How does a protein grip a helical surface where small alanines lie among long polar and charged side chains? An alanine offers only a methyl group, so a partner must come close to bury it, while nearby glutamate, glutamine and arginine need water or hydrogen bonds. That is the problem posed by this site on a heme-binding protein from Pseudomonadota, and the binder facing it is a nanobody.

Target sequence: MHSKPVIGLAEVTRVLEAARQHALAEQWPVTIVVVDDGGHPLALQRLDGCAPASAYIAMEKARTSALGRKETRDYEDMVNRGRTAFVTAPLLTCLEGGVPLQVQGQVVGAIGVSGVKPDQDAQVAKAGAAAL

Starting nanobody: QLQLVESGGGLVQPGGSLRLSCEASGFISSIIFEGWYRQAPGKQRELVAYILLGIFIGYADSVKGRFTISRDNAKNTVYLQMNSLRPEDTAIYYCAKAAVDDEDESYDYWGKGTPVTVSS

The predicted pose of the binder on its target:
Amino acid sequence: MHSKPVIGLAEVTRVLEAARQHALAEQWPVTIVVVDDGGHPLALQRLDGCAPASAYIAMEKARTSALGRKETRDYEDMVNRGRTAFVTAPLLTCLEGGVPLQVQGQVVGAIGVSGVKPDQDAQVAKAGAAAL
Amino acid sequence: QLQLVESGGGLVQPGGSLRLSCEASGFISSIIFEGWYRQAPGKQRELVAYILLGIFIGYADSVKGRFTISRDNAKNTVYLQMNSLRPEDTAIYYCAKAAVDDEDESYDYWGKGTPVTVSS
């Protein structure tokens, strides 16, 4: 049997607040989602001005990043380079804005952001990940 | 509770400089965000400079290259150095911080503001 660190509410709260503050500072109306390492939701905040569809997209980006153990940008890059079959893979949303949360090289969760341009979504996600 | 006190505002001619200070007192648990906002008469309050997680610094486009935010940890003070001031920089400047407490609740703290007037 193996042991692993498990993300707690204290870490989720810091991650969410740092992402929220970055998005507010840049005036980017986004949804921010934090999930555990199994892709199960731990927190969601939709900022005012963010389209409702982005709430669901952010959730998919977070889950994809947690299950894939990598940034969702990597999947988007593969599709953009012509590996379009990736869009048929289950549980894989190939849209930049999902970032894994890691402790000592171990993925303990992920943060997903949607509502603005993909690189801006990822910047908010990375600001949140830095608070871990 | 955290209390924020701004100082350093005043009247200055265009092209001049001012340094604003925001001194914090009281218990601080987990500071996420420290920022300077301004509000001109009849306008919405806007963020002009910030420090996120003590590491990431950002500026509004209108002040880039002219304003610098910094922190002196020993004095628990955040500064805003304002150079090459213009009449459109005239506003009340507010210091603000966002924190997460030991019960995992988020709080915003605001100073009372310090007025800055730039006029010839």

Numbering runs sequentially along each chain and follows no antibody scheme. Every structure and binding change described here is a computational prediction, not an observation. Each trial makes substitutions in the template, meaning the best design so far.

Problem: Is complex formation with the target favoured or disfavoured by F33L/L53E?

Solution: Strongly disfavoured, in the prediction. In the starting design, F33 of CDR1 rests against target Q21, and L53 of CDR2 covers target A18, A130 and A131. The variant has no reliable placement on the target. A carboxylate probably suits those alanine methyls poorly, though losing the ring at 33 may also matter. The starting design remains the template.

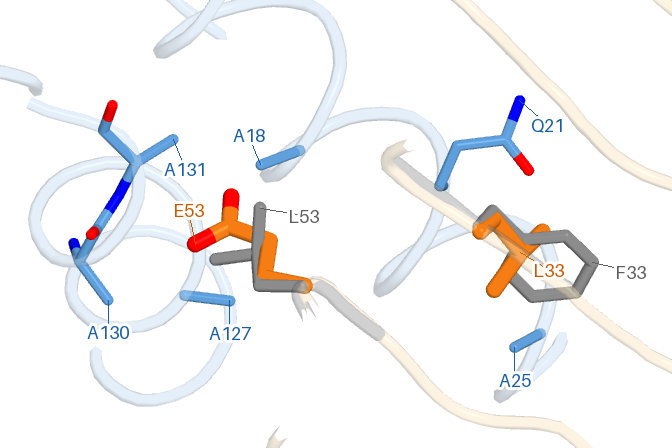
F33L/L53E laid onto the template's pose near target A18, Q21, A130 and A131, with old side chains gray, new ones orange and target residues blue. Throughout, dashed lines are the polar contacts of just the one model drawn; only those that persist from model to model count as bonds in the text.

Problem: Does I32V/F33W compromise binding?

Solution: Yes, predicted binding is severely compromised. In the template's CDR1, I32 lies against target E17 and A18, and F33 against target Q21. Valine removes a carbon while tryptophan adds bulk next door. Either could spoil the fit, but no dependable complex emerges to tell us which.

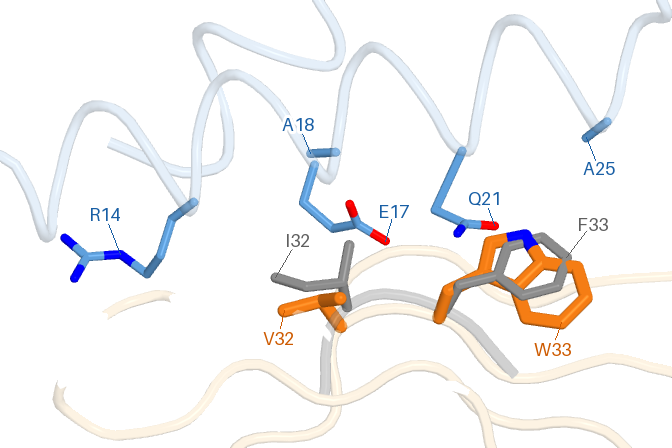
I32V/F33W superimposed on the template's pose, beside target E17, A18 and Q21.

Problem: Up, down or flat: how does F33S/D104N affect binding?

Solution: Predicted binding goes far down, so the template stays. Serine would give up most of the surface that F33 presents to target Q21, while asparagine removes the charge from CDR3's D104, which touches target A10. The variant's position is uncertain. Every replacement of F33 so far fares badly, which suggests the ring matters, although none is tested alone.

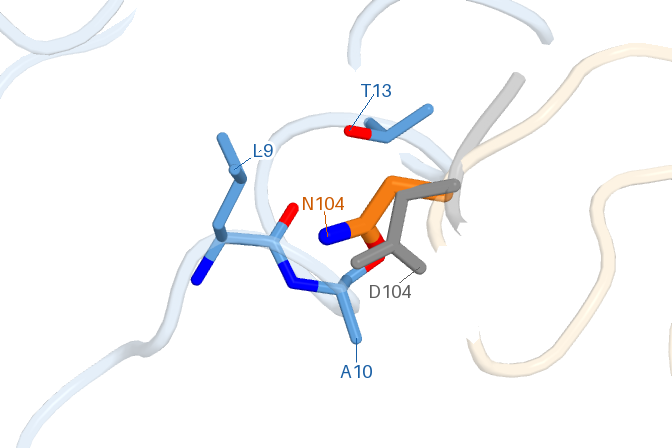
D104N with target L9, A10 and T13.

Problem: Should I28T/L52I go into the affinity-maturation round?

Solution: Yes, it is predicted to boost binding greatly, and it becomes the template. Position 28 in CDR1 makes no lasting target contact with either side chain. In CDR2, L52 touches target H22, whereas I52 reaches both Q21 and H22. Packing also appears between binder I32 and target Q21, binder Y50 and target E26, and binder F56 and target A127. Isoleucine branches nearer the backbone than leucine, and that shape may seat the whole face more snugly, though an indirect contribution from T28 cannot be excluded.

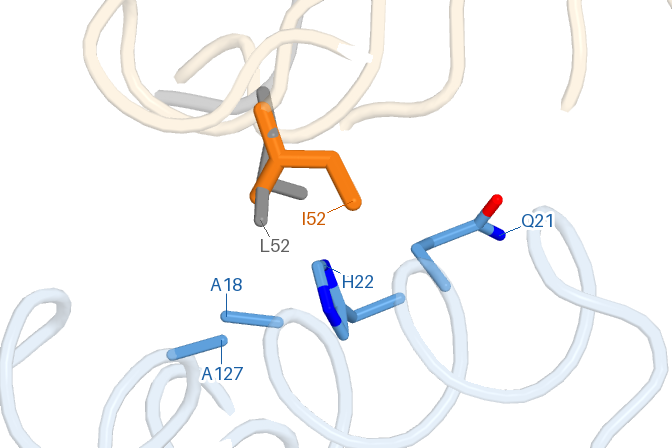
L52I among target A18, Q21, H22 and A127.

Problem: Which tag fits I32Y/G58K: better, worse or tie?

Solution: Worse, by a wide predicted margin. Binder I32 nestles among target E17, A18 and Q21, and G58 in CDR2 just grazes target E26. Lysine might seem a natural partner for that glutamate, but the variant settles into no convincing arrangement. Both substitutions add considerable volume, so crowding is a plausible cause, and neither is kept.

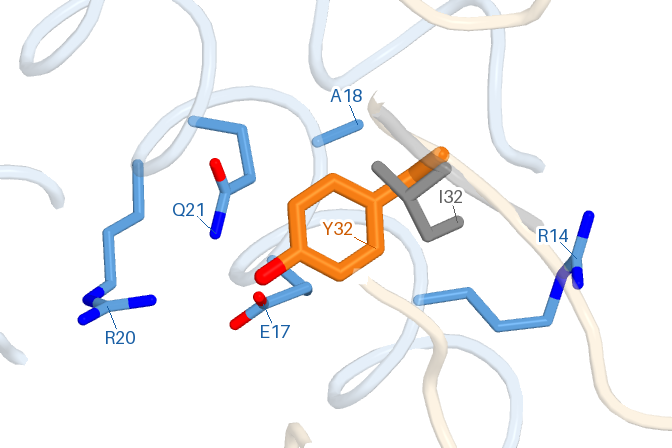
I32Y laid onto the template's pose, near target R14, E17, A18 and Q21.

Problem: Should A98V/D104G be avoided?

Solution: No, it improves predicted binding, and both CDR3 substitutions enter the template. Where A98 touches target Q21, V98 leans on target E17. D104 packs against target A10 and T13, whereas G104 hydrogen-bonds to T13 through its backbone. Binder I32 trades target Q21 for R14, and binder Y50 loses its packing against target E26. Glycine's flexibility may help the main chain approach the helix, but the gain belongs to the pair.

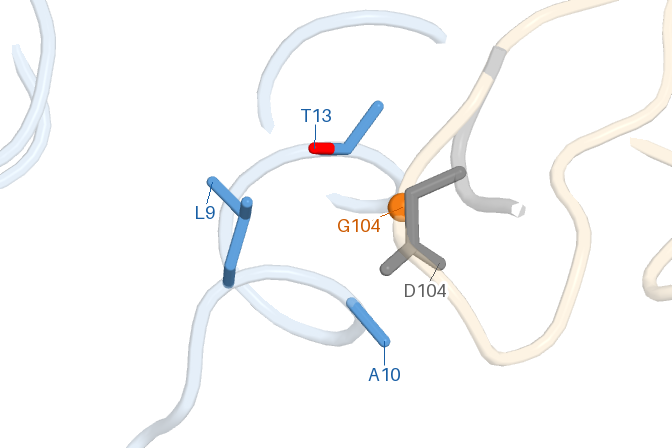
D104G beside target L9, A10 and T13.

Problem: Does I32F/D102M favour or disfavour complex formation?

Solution: It is computed to disfavour it heavily. The template's I32 now fits against target R14, E17 and A18, while D102 in CDR3 only brushes target A10. With no trustworthy structure for the variant, we can only infer that an aromatic ring at 32 is again the wrong shape for this spot. The template is unchanged.

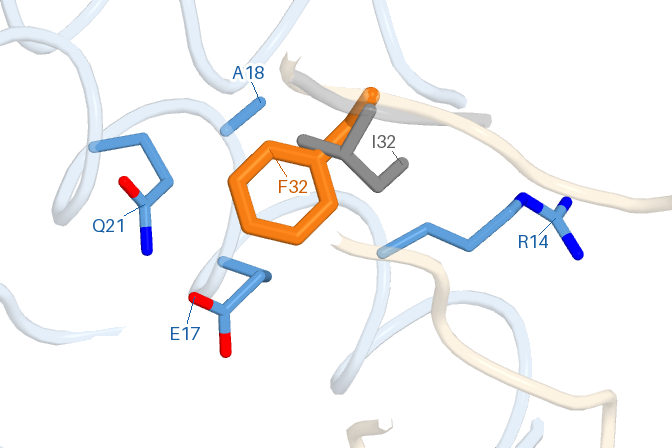
I32F overlaid on the template's pose, with target R14, E17, A18 and Q21.

Problem: Can you tell whether L53F/D101L compromises binding?

Solution: It does, and the predicted loss is large. Binder F53 keeps leucine's contacts with target A130 and A131 but lets go of A18, which binder I52 picks up. In CDR3, D101 skims target A10, and L101 finds no steady partner. Leucine at 53 may bridge the alanines better than a flat ring can, and the new hydrophobic group at 101 appears to earn nothing. Both are dropped.

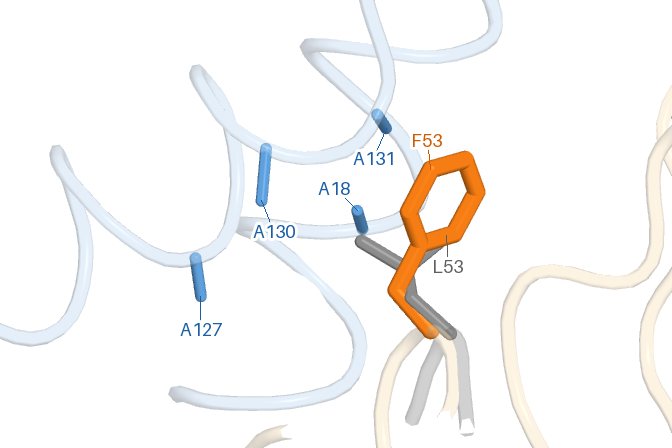
L53F facing target A18, A127, A130 and A131.

Problem: Does binding go up, go down or stay flat with I32L/G104L?

Solution: Sharply down, as modelled. Of target R14, E17 and A18, binder L32 retains only E17. L104 spreads over target L9, A10 and T13 but lacks glycine's backbone hydrogen bond. Elsewhere, binder L53 loses target A18, V100 loses target T13, and V98 shifts from target E17 to Q21. New packing at one position apparently cannot repay a looser fit across the others, and the template stands.

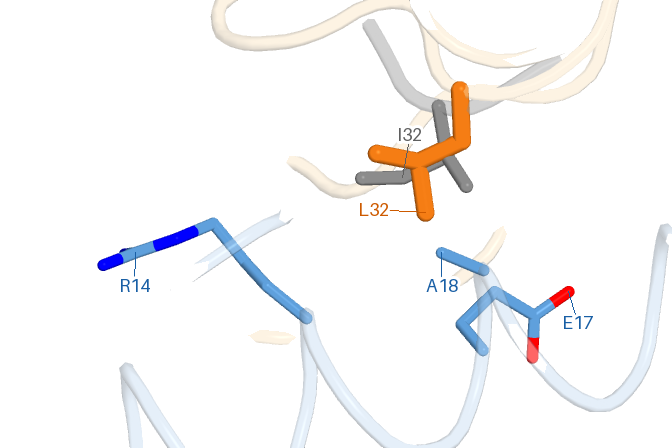
I32L next to target R14, E17 and A18.

Problem: Does I52L/V98E belong in the affinity-maturation round?

Solution: No, it is expected to undermine binding badly. It reverses the earlier substitution at 52, where isoleucine contacts target Q21 and H22, and puts a negative charge where V98 meets target E17. No clear binding mode is found. Repulsion between the glutamates is a reasonable suspect, possibly compounded by the return to leucine.

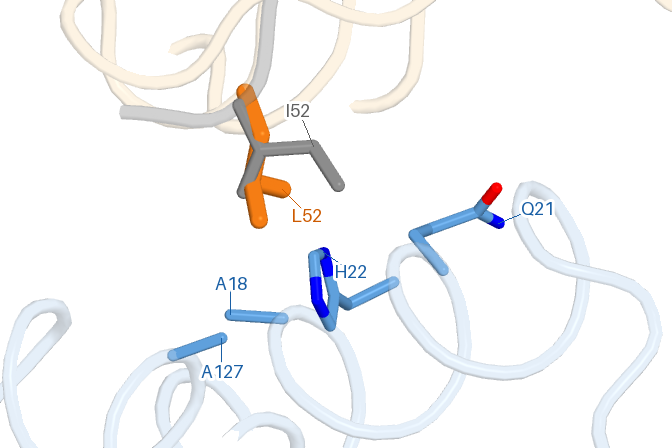
I52L with target A18, Q21, H22 and A127.

Problem: Better, worse or tie: how would you tag F56S/V98L?

Solution: Much worse in the prediction, so the template holds. F56 in CDR2 lies across target H22, A127 and A130, a span that serine could hardly cover. Leucine at 98 also needs more room beside target E17 than valine does. The variant cannot be placed with confidence, and these possible costs cannot be separated.

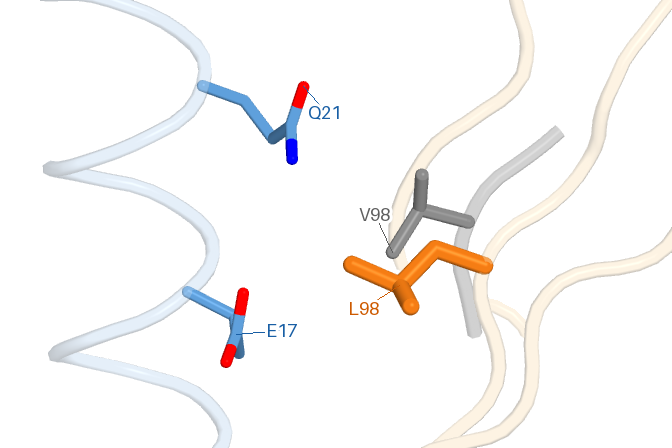
V98L near target E17 and Q21.

Problem: Is V98S/D108E a pair to avoid?

Solution: No, it strengthens predicted binding and becomes the template. Binder S98 still packs against target E17 and now hydrogen-bonds to it too, as a small hydroxyl can with a carboxylate. Binder S106 gives up its own hydrogen bond to E17, and binder I52 gains target A18. Position 108 in CDR3 has no persistent target contact before or after. Serine is thus the likelier contributor, although the trial does not isolate it.

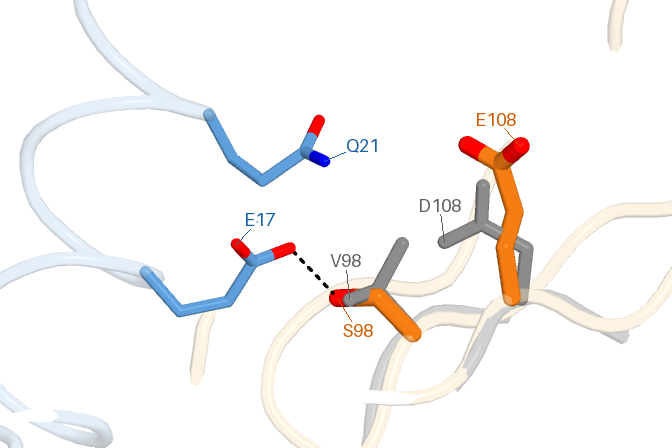
V98S/D108E with target E17 and Q21.

Problem: Is the complex favoured or disfavoured by S30Q/V100H?

Solution: Greatly disfavoured, by computation. S30 in CDR1 scarcely reaches target R14, but V100 in CDR3 sits against target T13, R14 and E17. A compact valine probably fits along the carbon portions of those side chains better than a larger, polar histidine. The variant yields no reliable geometry to check this against, and it is set aside.

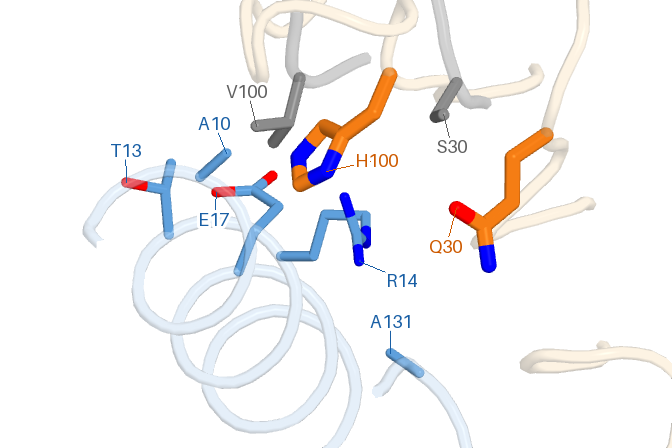
S30Q/V100H near target A10, T13, R14 and E17.

Problem: Up, down or flat: where does I32V/G104Y take binding?

Solution: Far down, in the prediction. Binder V32 holds target E17 and A18 but no longer reaches R14. Y104 exchanges the backbone hydrogen bond for packing against target L9, A10 and T13. Binder S98 gains target Q21, while binder I52 loses target A18. As with I32L/G104L, the lost R14 contact and lost hydrogen bond come together, and either may be responsible. Neither substitution is carried forward.

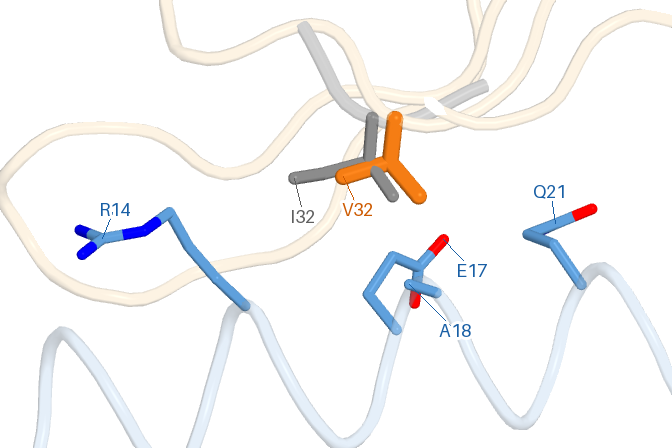
I32V among target R14, E17, A18 and Q21.

Problem: Would you take F56R/G104S into affinity maturation?

Solution: No, modelled binding falls steeply. Where binder F56 rests on target A127 and A130, R56 makes only glancing contact with them and with target K126, whose positive charge may repel it. S104 packs against target L9 and A10 and hydrogen-bonds to the backbone of A10, in place of glycine's bond to T13. Binder I52 again loses target A18. The template is retained.

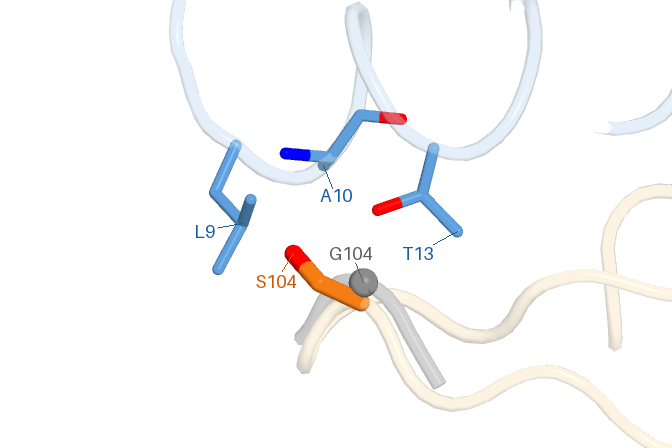
G104S beside target L9, A10 and T13.

The best design overall is therefore I28T/L52I/A98S/D104G/D108E relative to the start. Its interface is confidently modelled, and it is predicted to bind far better than the starting nanobody.

Final sequence: QLQLVESGGGLVQPGGSLRLSCEASGFTSSIIFEGWYRQAPGKQRELVAYIILGIFIGYADSVKGRFTISRDNAKNTVYLQMNSLRPEDTAIYYCAKSAVDDEGESYEYWGKGTPVTVSS

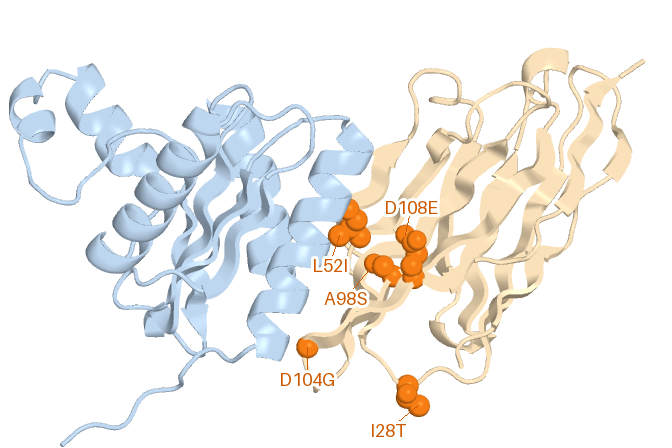
The whole final complex, with the target pale blue, the binder pale orange and side chains that differ from the start as orange spheres.

What, then, does this target want? Since the substitutions come in pairs, each preference is an inference. The predictions favour a core of precisely shaped aliphatic side chains: binder I32 against target R14, E17 and A18; I52 against target A18, Q21 and H22; L53 across target A18, A130 and A131; and V100 along target T13, R14 and E17. They favour phenylalanine at binder positions 33 and 56, covering target Q21 and the A127 and A130 patch respectively. Framework L47 and CDR2's Y50, never varied, cover target A25, with Y50 also hydrogen-bonding to target E26.

In CDR3, the predictions favour small residues that can hydrogen-bond: serine at 98 for target E17, and glycine at 104 for target T13. They argue against rings or even close aliphatic substitutes at 32, charges facing the alanines at 53 or 56, a ring at 53, glutamate or leucine at 98, histidine at 100, and giving up the glycine at 104. On this surface, they reward matching shape over added bulk.